A glycine at the end of a helix is the most distinctive residue of this site: with no side chain, it leaves its backbone open to a binder's close approach. It belongs to the target, a putative enzyme related to lactoylglutathione lyase, from Actinomycetes.

Target sequence: MTHLFRVVVSTGSLPRALTFYGDLLGLPVAASGGGLATLTAGDGLSVLLHERASAPSDTSVAASFVVAGLDDVVARWSAGGGAVVDPPAAQPWGERMAVVRDPDGHLVCLVDAG

Starting binder, an antibody Fv: VH: QVQLQESGPGLVKPSETLSLTCTVSGFSVSNYALHWVRQAPGKGLEWLGVIMQNGRTHYNTPFTSRLTISVDTSKNQFSLKLSSVTAADTAVYYCARIEIFTFDHWGQGTLVTVSS VL: EIVLTQSPDFQSVTPKEKVTITCRASQSVFYSLHWYQQKPDQSPKLLIKHASILVSGIPSRFSGSGSGTDFTLTINSLEAEDAATYYCQQSFSTEWTFGQGTKLEIK

Predicted complex (target, then binder):
Amino acid sequence: MTHLFRVVVSTGSLPRALTFYGDLLGLPVAASGGGLATLTAGDGLSVLLHERASAPSDTSVAASFVVAGLDDVVARWSAGGGAVVDPPAAQPWGERMAVVRDPDGHLVCLVDAG
Amino acid sequence: QVQLQESGPGLVKPSETLSLTCTVSGFSVSNYALHWVRQAPGKGLEWLGVIMQNGRTHYNTPFTSRLTISVDTSKNQFSLKLSSVTAADTAVYYCARIEIFTFDHWGQGTLVTVSS
Amino acid sequence: EIVLTQSPDFQSVTPKEKVTITCRASQSVFYSLHWYQQKPDQSPKLLIKHASILVSGIPSRFSGSGSGTDFTLTINSLEAEDAATYYCQQSFSTEWTFGQGTKLEIK
């Protein structure tokens, strides 16, 4: 049975990416080493940070993360000099969400847990 | 080239309001989160607060009742007001720009002395 | 509040020596720990970001290491111009804090 297992994020700097995924988003680090870090993302899902050449993502595909306190997460990212593409707002499909760029310029959607 | 410069009165009386301006060049204040940090004479650095690109602010807890950070986009400036000052507020005040959680550019600093 | 405790507070050092400064956080800050140099009557200057990334233009004798609660700034082969006060700073919490500083003087 096919199922989503992980999302791979290319980063030019593993410590820098960890400030976003591990610190800001609060994903626990399950394993790290050799230019790789695996963060748990719930229900058997993971984010794999892979230190290698990286370029900003386009709008074709973006991972979405549910976060507690969406406004605070986005404010903390913005206060840290992070790029906010779409600030927190209610959406017609019922979610409250924002769009940011991670440290390598990859688009990331953040959805309010409520 | 990125520059930040603090300006304002060097002497403020106790119980009054300390008011400083940071004038920036080489970037627009509307595009960056902008911070104030201070340093009492002979002491370490203390983060005061931030104004974000959308105009929202976040202040260090001891200052939430006394601190106001604001921005003037037409002058490419941002400012700090600290009310009800005491001698404990005597410090060098720095404005700073942030890049991914680090202060990559600092102003020169301006000493403000709180004294009768 | 996350308290950053640096060690030592002060050190008198001889040129060409290796110098190690530590920063301990009261709780894990992951890699969100940064180092600044401040010379007398000057503003701070960023040296190391995200625990270990050397800022462009900073001499390669400076290096940073650590994660979580224990961090180290190392100066290999100290030079006279390195006499300054060094601060660590965490950006993990919503209220950013600095260590108390480590002052280096040349013998």

Heavy and light chain residues carry the prefixes H: and L:, target residues carry none, and numbering is sequential along each chain. The glycine is G80, and the site spans its helix and a second helical stretch from P15 to D23. All structures and binding outcomes here are computed predictions, with no experimental measurement behind them. Each trial makes replacements in the baseline, the best design up to that point, and is compared with it.

## Trial 1

Q: H:E99, in CDR-H3, forms a salt bridge with R16. What does H:E99T do?

A: It is predicted to impair binding, so the baseline stays. The variant cannot be placed reliably on the target. Neutral threonine cannot form a salt bridge, which probably matters in the starting interface.

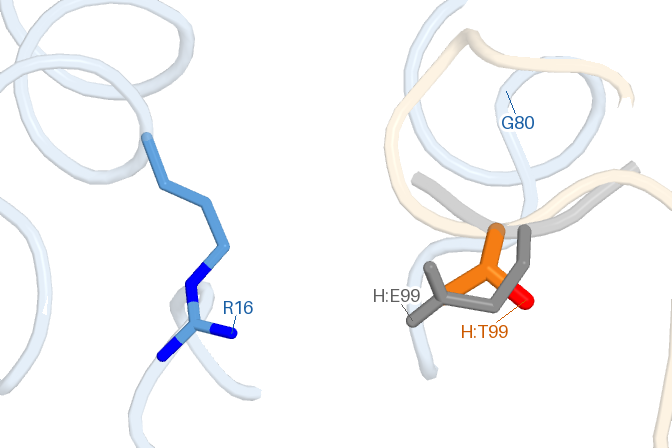
H:E99T is shown with R16 and G80, with the old side chain in gray, the new one in orange and target residues in blue. Dashes in these pictures mark polar contacts in a single prediction; only those that persist from model to model count as bonds in the text.

## Trial 2

Q: H:M52, in CDR-H2, rests against A75, S78 and A79. H:F101, in CDR-H3, contacts T19, W77 and G80 and shares a backbone hydrogen bond with G80. How does H:M52T/H:F101L fare?

A: The pair ranks worse and is dropped. Its binding geometry is uncertain. Both side chains shrink and may cover less of the target, but their effects cannot be separated.

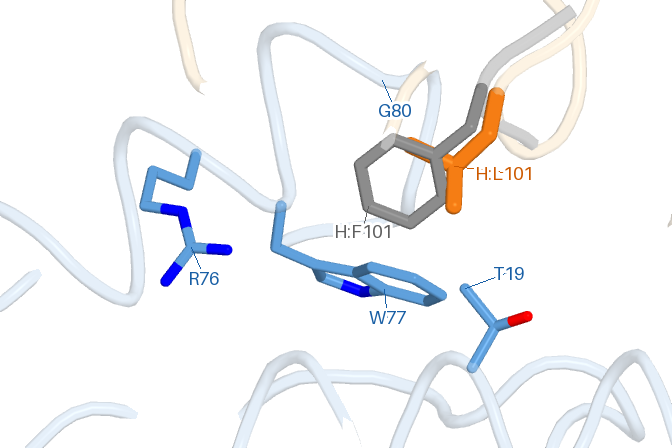
H:F101L is shown with T19, R76, W77 and G80.

## Trial 3

Q: L:I53, in CDR-L2, only grazes S13 and R16. What follows from L:I53E?

A: Predicted affinity rises, and this variant becomes the baseline. The glutamate hydrogen-bonds to S13, suggesting that a hydrogen-bond acceptor suits this polar edge better than a hydrocarbon does. Elsewhere, L:F30 gains contact with L18 and V29, while H:E99 loses its salt bridge to R16.

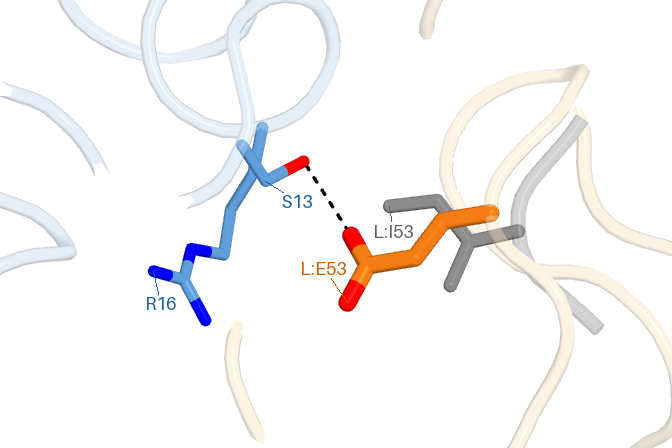
L:I53E appears beside S13 and R16.

## Trial 4

Q: H:I100, in CDR-H3, lies against R16, W77 and P103, and its backbone bonds to that of G80. L:F92, in CDR-L3, touches D23 and makes a backbone hydrogen bond to R76. What happens with H:I100N/L:F92V?

A: Predicted affinity falls sharply, and neither replacement is kept. No dependable pose emerges. Polar asparagine may fit poorly against W77 and P103, though the smaller valine could also be responsible.

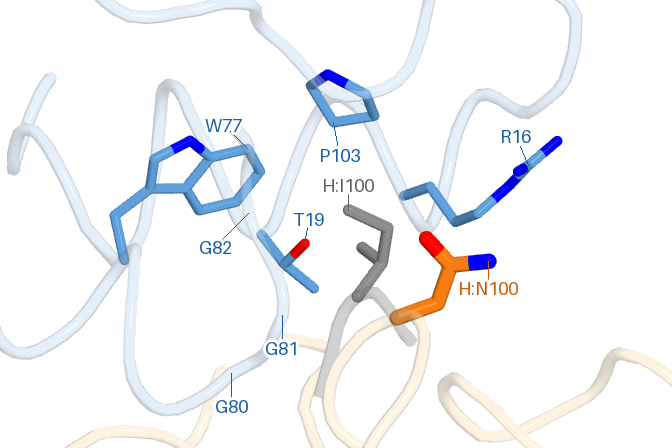
H:I100N is shown among R16, W77, G80 and P103.

## Trial 5

Q: H:A33, in CDR-H1, touches A79, while L:F30, in CDR-L1, covers L18, G22, D23 and V29. How does H:A33N/L:F30M compare?

A: It is far inferior by the score and is set aside. Its contacts cannot be assigned with confidence. Asparagine may crowd A79, but an effect of the methionine cannot be excluded.

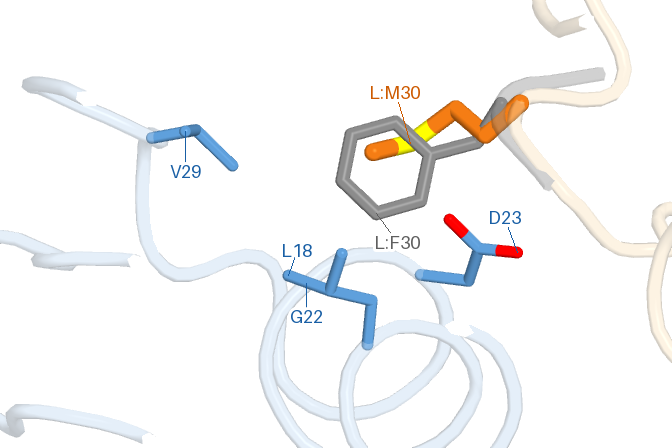
L:F30M is drawn with L18, G22, D23 and V29.

## Trial 6

Q: L:Y31, in CDR-L1, leans on L18. What is the effect of L:Y31T?

A: Predicted affinity decreases greatly, so tyrosine stays. The variant has no well-defined placement. A short, branched threonine probably cannot reproduce the aromatic ring's contact with the leucine.

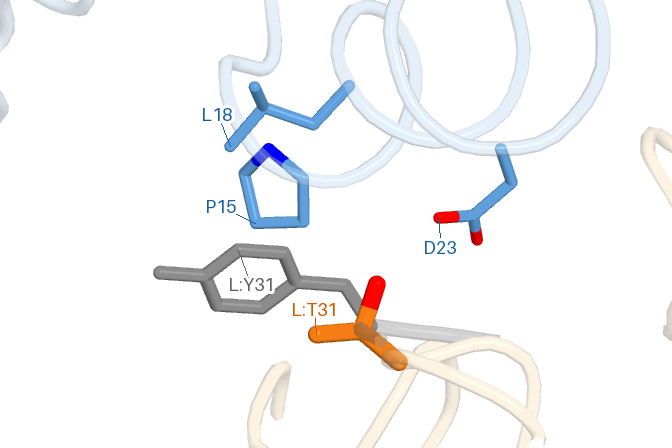
L:Y31T appears with P15, L18 and D23.

## Trial 7

Q: H:H35, in CDR-H1, hydrogen-bonds to the backbone of A79. L:H50, in CDR-L2, sits against P15, R16 and T19. Where does H:H35Y/L:H50Q rank?

A: It ranks far worse, and both histidines remain. The modelled complex is unreliable. The longer tyrosine might disrupt the bond to A79, or glutamine might fit the helix less well than a flat ring.

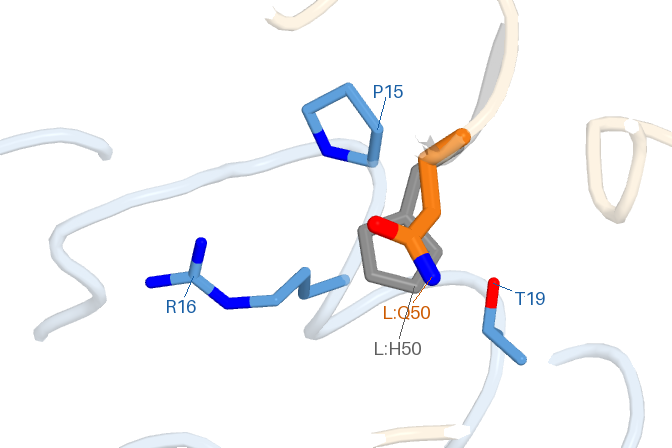
L:H50Q is shown with P15, R16 and T19.

## Trial 8

Q: In CDR-H3, H:I98 rests on G80, while H:E99 now only brushes it. What comes of H:I98V/H:E99T?

A: The pair is predicted to improve binding, and both replacements enter the baseline. Valine keeps the G80 contact, and threonine lightly touches G80 and G81. Unlike in trial 1, the glutamate has no salt bridge to lose, and removing its charge may suit a binder that now carries L:E53. The smaller valine could equally account for the gain.

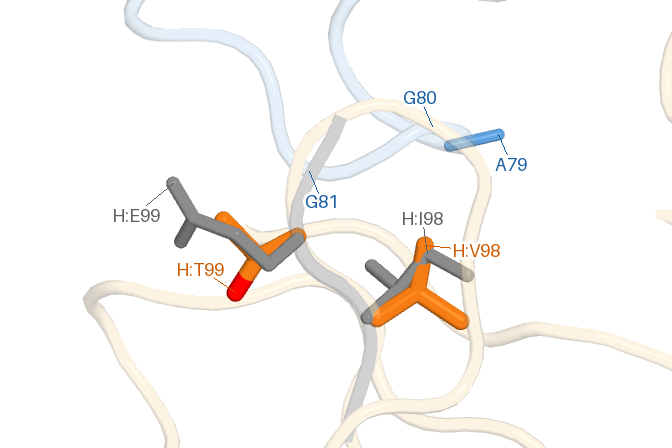
H:I98V/H:E99T is shown with A79, G80 and G81.

## Trial 9

Q: H:I100 contacts R16, W77 and P103, and L:H50 meets P15, R16 and T19. What does H:I100V/L:H50D do?

A: Predicted affinity falls steeply, leaving the baseline as it is. The new contacts are uncertain. Valine may underfill the space beside W77, and aspartate may be costly to bury against the helix even with R16 nearby.

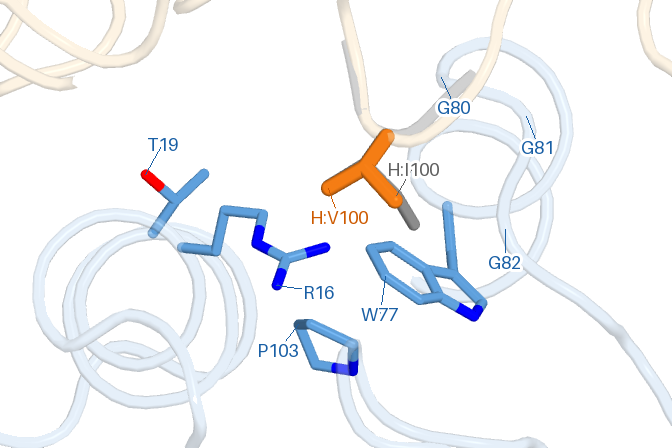
H:I100V appears among R16, W77, G80 and P103.

## Trial 10

Q: H:V98 lies against G80, and L:E53 hydrogen-bonds to S13. How does H:V98L/L:E53M fare?

A: This variant is far inferior by the score and is discarded. It adopts no convincing pose. Methionine is a poor substitute for a hydrogen-bonding carboxylate, and leucine branches farther from the backbone than valine or isoleucine; either difference could matter.

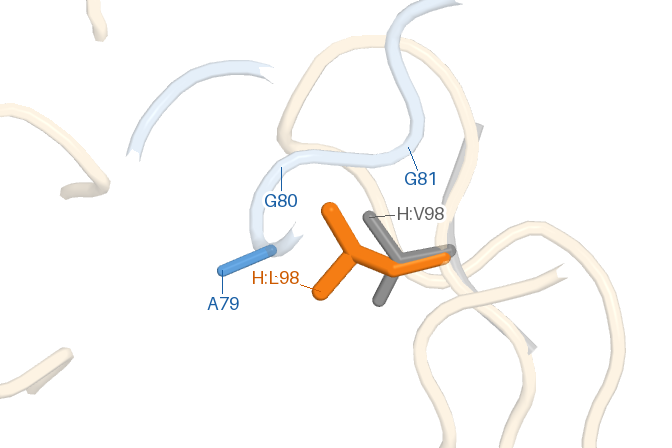
H:V98L is drawn with A79, G80 and G81.

## Trial 11

Q: With the same contacts to G80 and S13 in place, what follows from H:V98H/L:E53Q?

A: The pair is predicted to impair binding severely and is not retained. Its position on the target is unresolved. Glutamine can still hydrogen-bond, which casts suspicion on the bulky histidine, but the lost negative charge may also count.

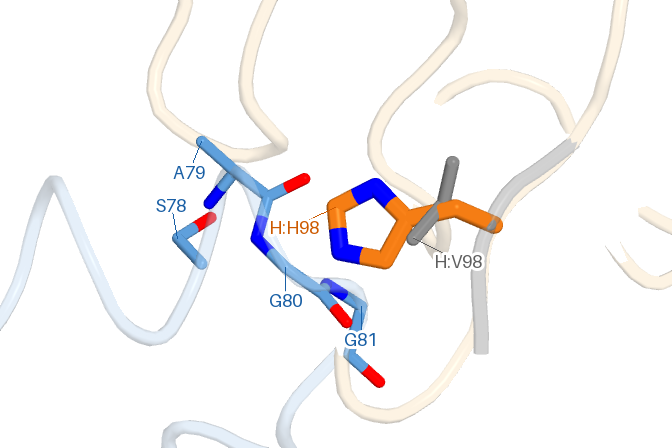
H:V98H, laid onto the baseline's pose, is shown with S78, A79, G80 and G81.

## Trial 12

Q: H:I100 sits among R16, W77 and P103, with its backbone bonded to that of G80. What happens with its isomer, in H:I100L?

A: The variant ranks far worse, so isoleucine stays. Leucine keeps the same partners and the backbone bond, and L:E53 even gains a salt bridge with R16. The contacts do not explain the result, although side-chain shape may play a part.

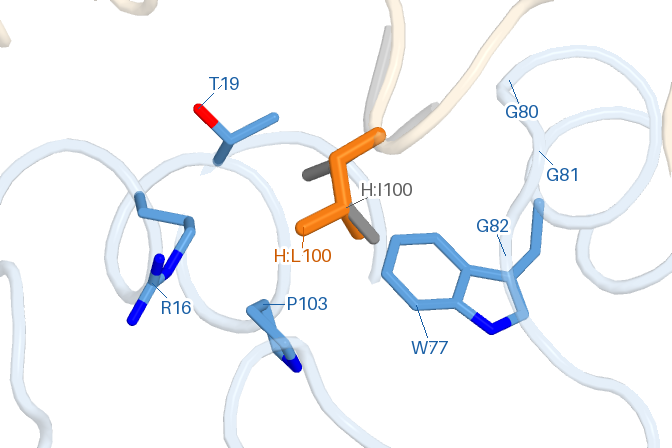
H:I100L is shown with R16, W77, G80 and P103.

## Trial 13

Q: L:F30 spreads over L18, G22, D23 and V29. What is the effect of L:F30G?

A: Predicted affinity increases greatly, making this the new baseline. Glycine itself only skims D23, but the backbones of L:Y31 and L:S32 now hydrogen-bond to that aspartate. Losing the ring, or gaining glycine's flexibility, probably lets CDR-L1 settle into an arrangement worth more than the lost packing.

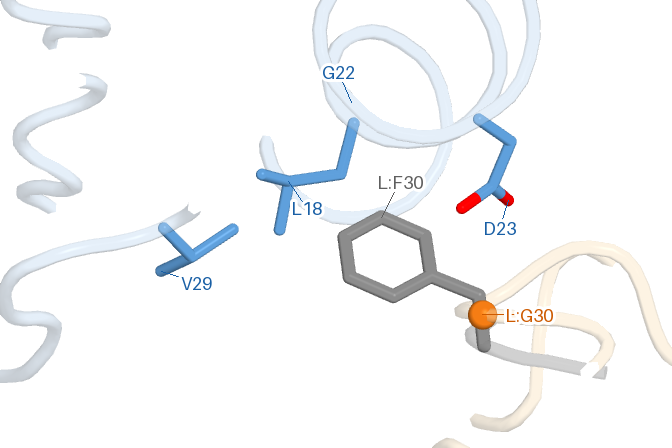
L:F30G appears with L18, G22, D23 and V29.

## Trial 14

Q: L:V55, in CDR-L2, has no consistent contact with the target. How does L:V55A compare?

A: It ranks about the same, and the baseline keeps valine. Alanine also makes no lasting contact, which probably explains the indifference.

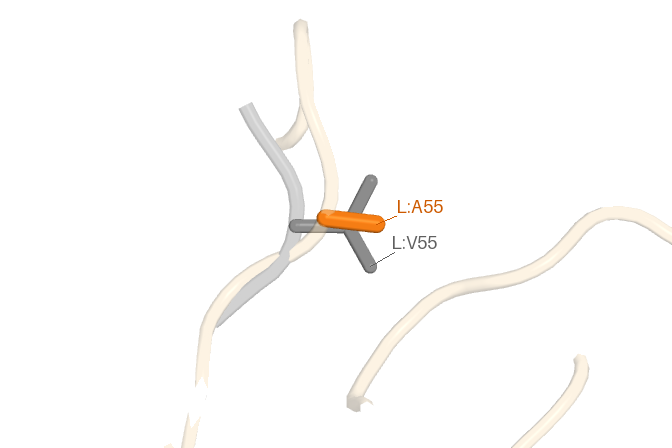
L:V55A is shown with no target residue near enough to draw.

## Trial 15

Q: H:T99 makes only glancing contact with G80. What does H:T99S do?

A: Predicted affinity is essentially unchanged, and threonine is retained. Serine touches G80 just as lightly, so threonine's extra methyl group seems to contribute little.

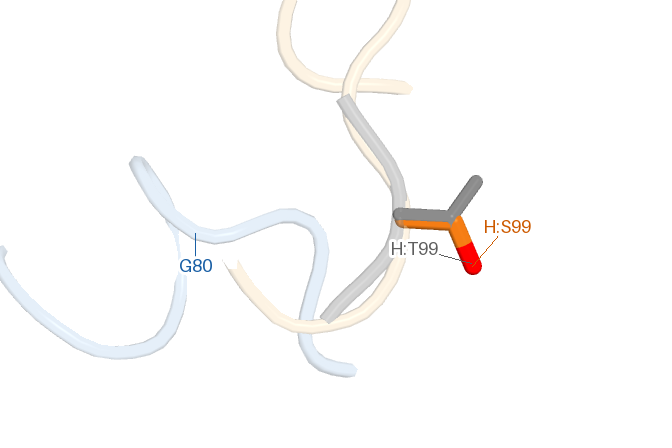
H:T99S is drawn beside G80.

## Trial 16

Q: H:V50, in CDR-H2, presses against A79, and L:G30 skims D23. Where does H:V50E/L:G30E rank?

A: It ranks far worse and is dropped. No trustworthy geometry is obtained. One glutamate may bury a charge against A79, while the other may repel D23 or reshape CDR-L1; the trial cannot distinguish these effects.

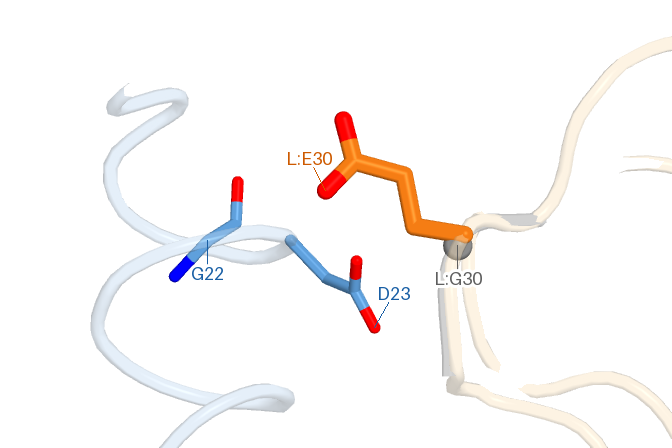
L:G30E, laid onto the baseline's pose, is shown with G22 and D23.

## Trial 17

Q: H:I100 still contacts R16, W77 and P103. L:S32, in CDR-L1, hydrogen-bonds to D23 through both backbone and side chain. What comes of H:I100R/L:S32Y?

A: Predicted affinity decreases sharply, and the baseline stands. The variant's placement is in doubt. Arginine would bring a positive charge close to R16, and tyrosine may be too large to preserve the bonds to D23.

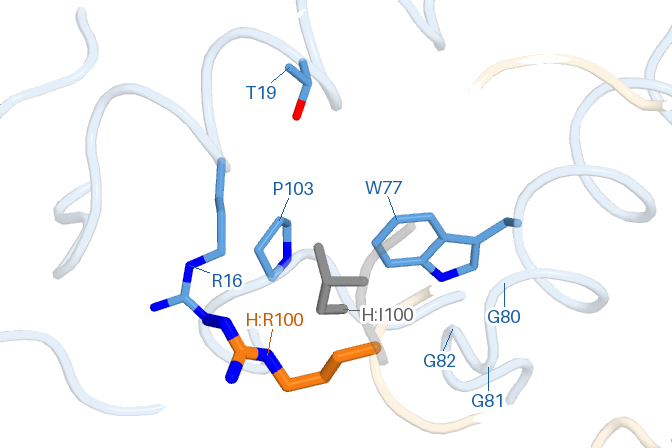
H:I100R appears among R16, W77, G80 and P103.

## What the target wants

The best design overall is the baseline from trial 13. It carries H:I98V/H:E99T/L:F30G/L:I53E, ranks far better than the start and has a confidently predicted interface.

Its sequence: VH: QVQLQESGPGLVKPSETLSLTCTVSGFSVSNYALHWVRQAPGKGLEWLGVIMQNGRTHYNTPFTSRLTISVDTSKNQFSLKLSSVTAADTAVYYCARVTIFTFDHWGQGTLVTVSS VL: EIVLTQSPDFQSVTPKEKVTITCRASQSVGYSLHWYQQKPDQSPKLLIKHASELVSGIPSRFSGSGSGTDFTLTINSLEAEDAATYYCQQSFSTEWTFGQGTKLEIK

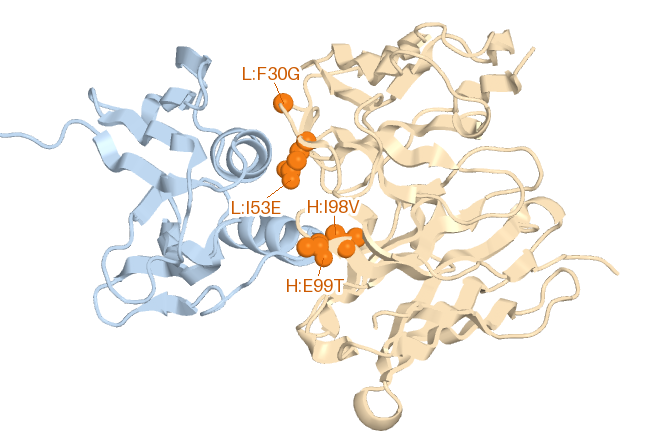
The whole final complex is shown with the target in pale blue, the binder in pale orange and the side chains that differ from the start as orange spheres.

Around G80, the predictions favor a closely fitting, nonpolar CDR-H3. H:I100 and H:F101 both bond to the glycine's backbone and lie against W77, and isoleucine is strongly preferred even to leucine. Beside them, the favored combination is a compact, branched H:V98 with threonine or serine at H:99. Nearby A79 is enclosed by the nonpolar H:A33, H:V50, H:M52 and L:W96, with hydrogen bonds from H:H35 to its backbone and from H:Q53 to S78, though none of these is tested alone.

Along the other helical stretch, the predictions favor glycine at L:30, with L:Y31 and the small, polar L:S32 bonding to D23 and the tyrosine resting on L18. They also favor glutamate at L:53, within reach of S13. L:H50 covers P15, R16 and T19, while L:F92 and L:T94 meet R76.

The clearest replacements to avoid are H:I100L and L:Y31T, each of which greatly lowers predicted affinity alone. Paired replacements argue more tentatively against added bulk or charge around A79, leucine or histidine at H:98, polar residues at H:100, replacing L:H50, and large or acidic side chains at L:30 and L:32 beside D23.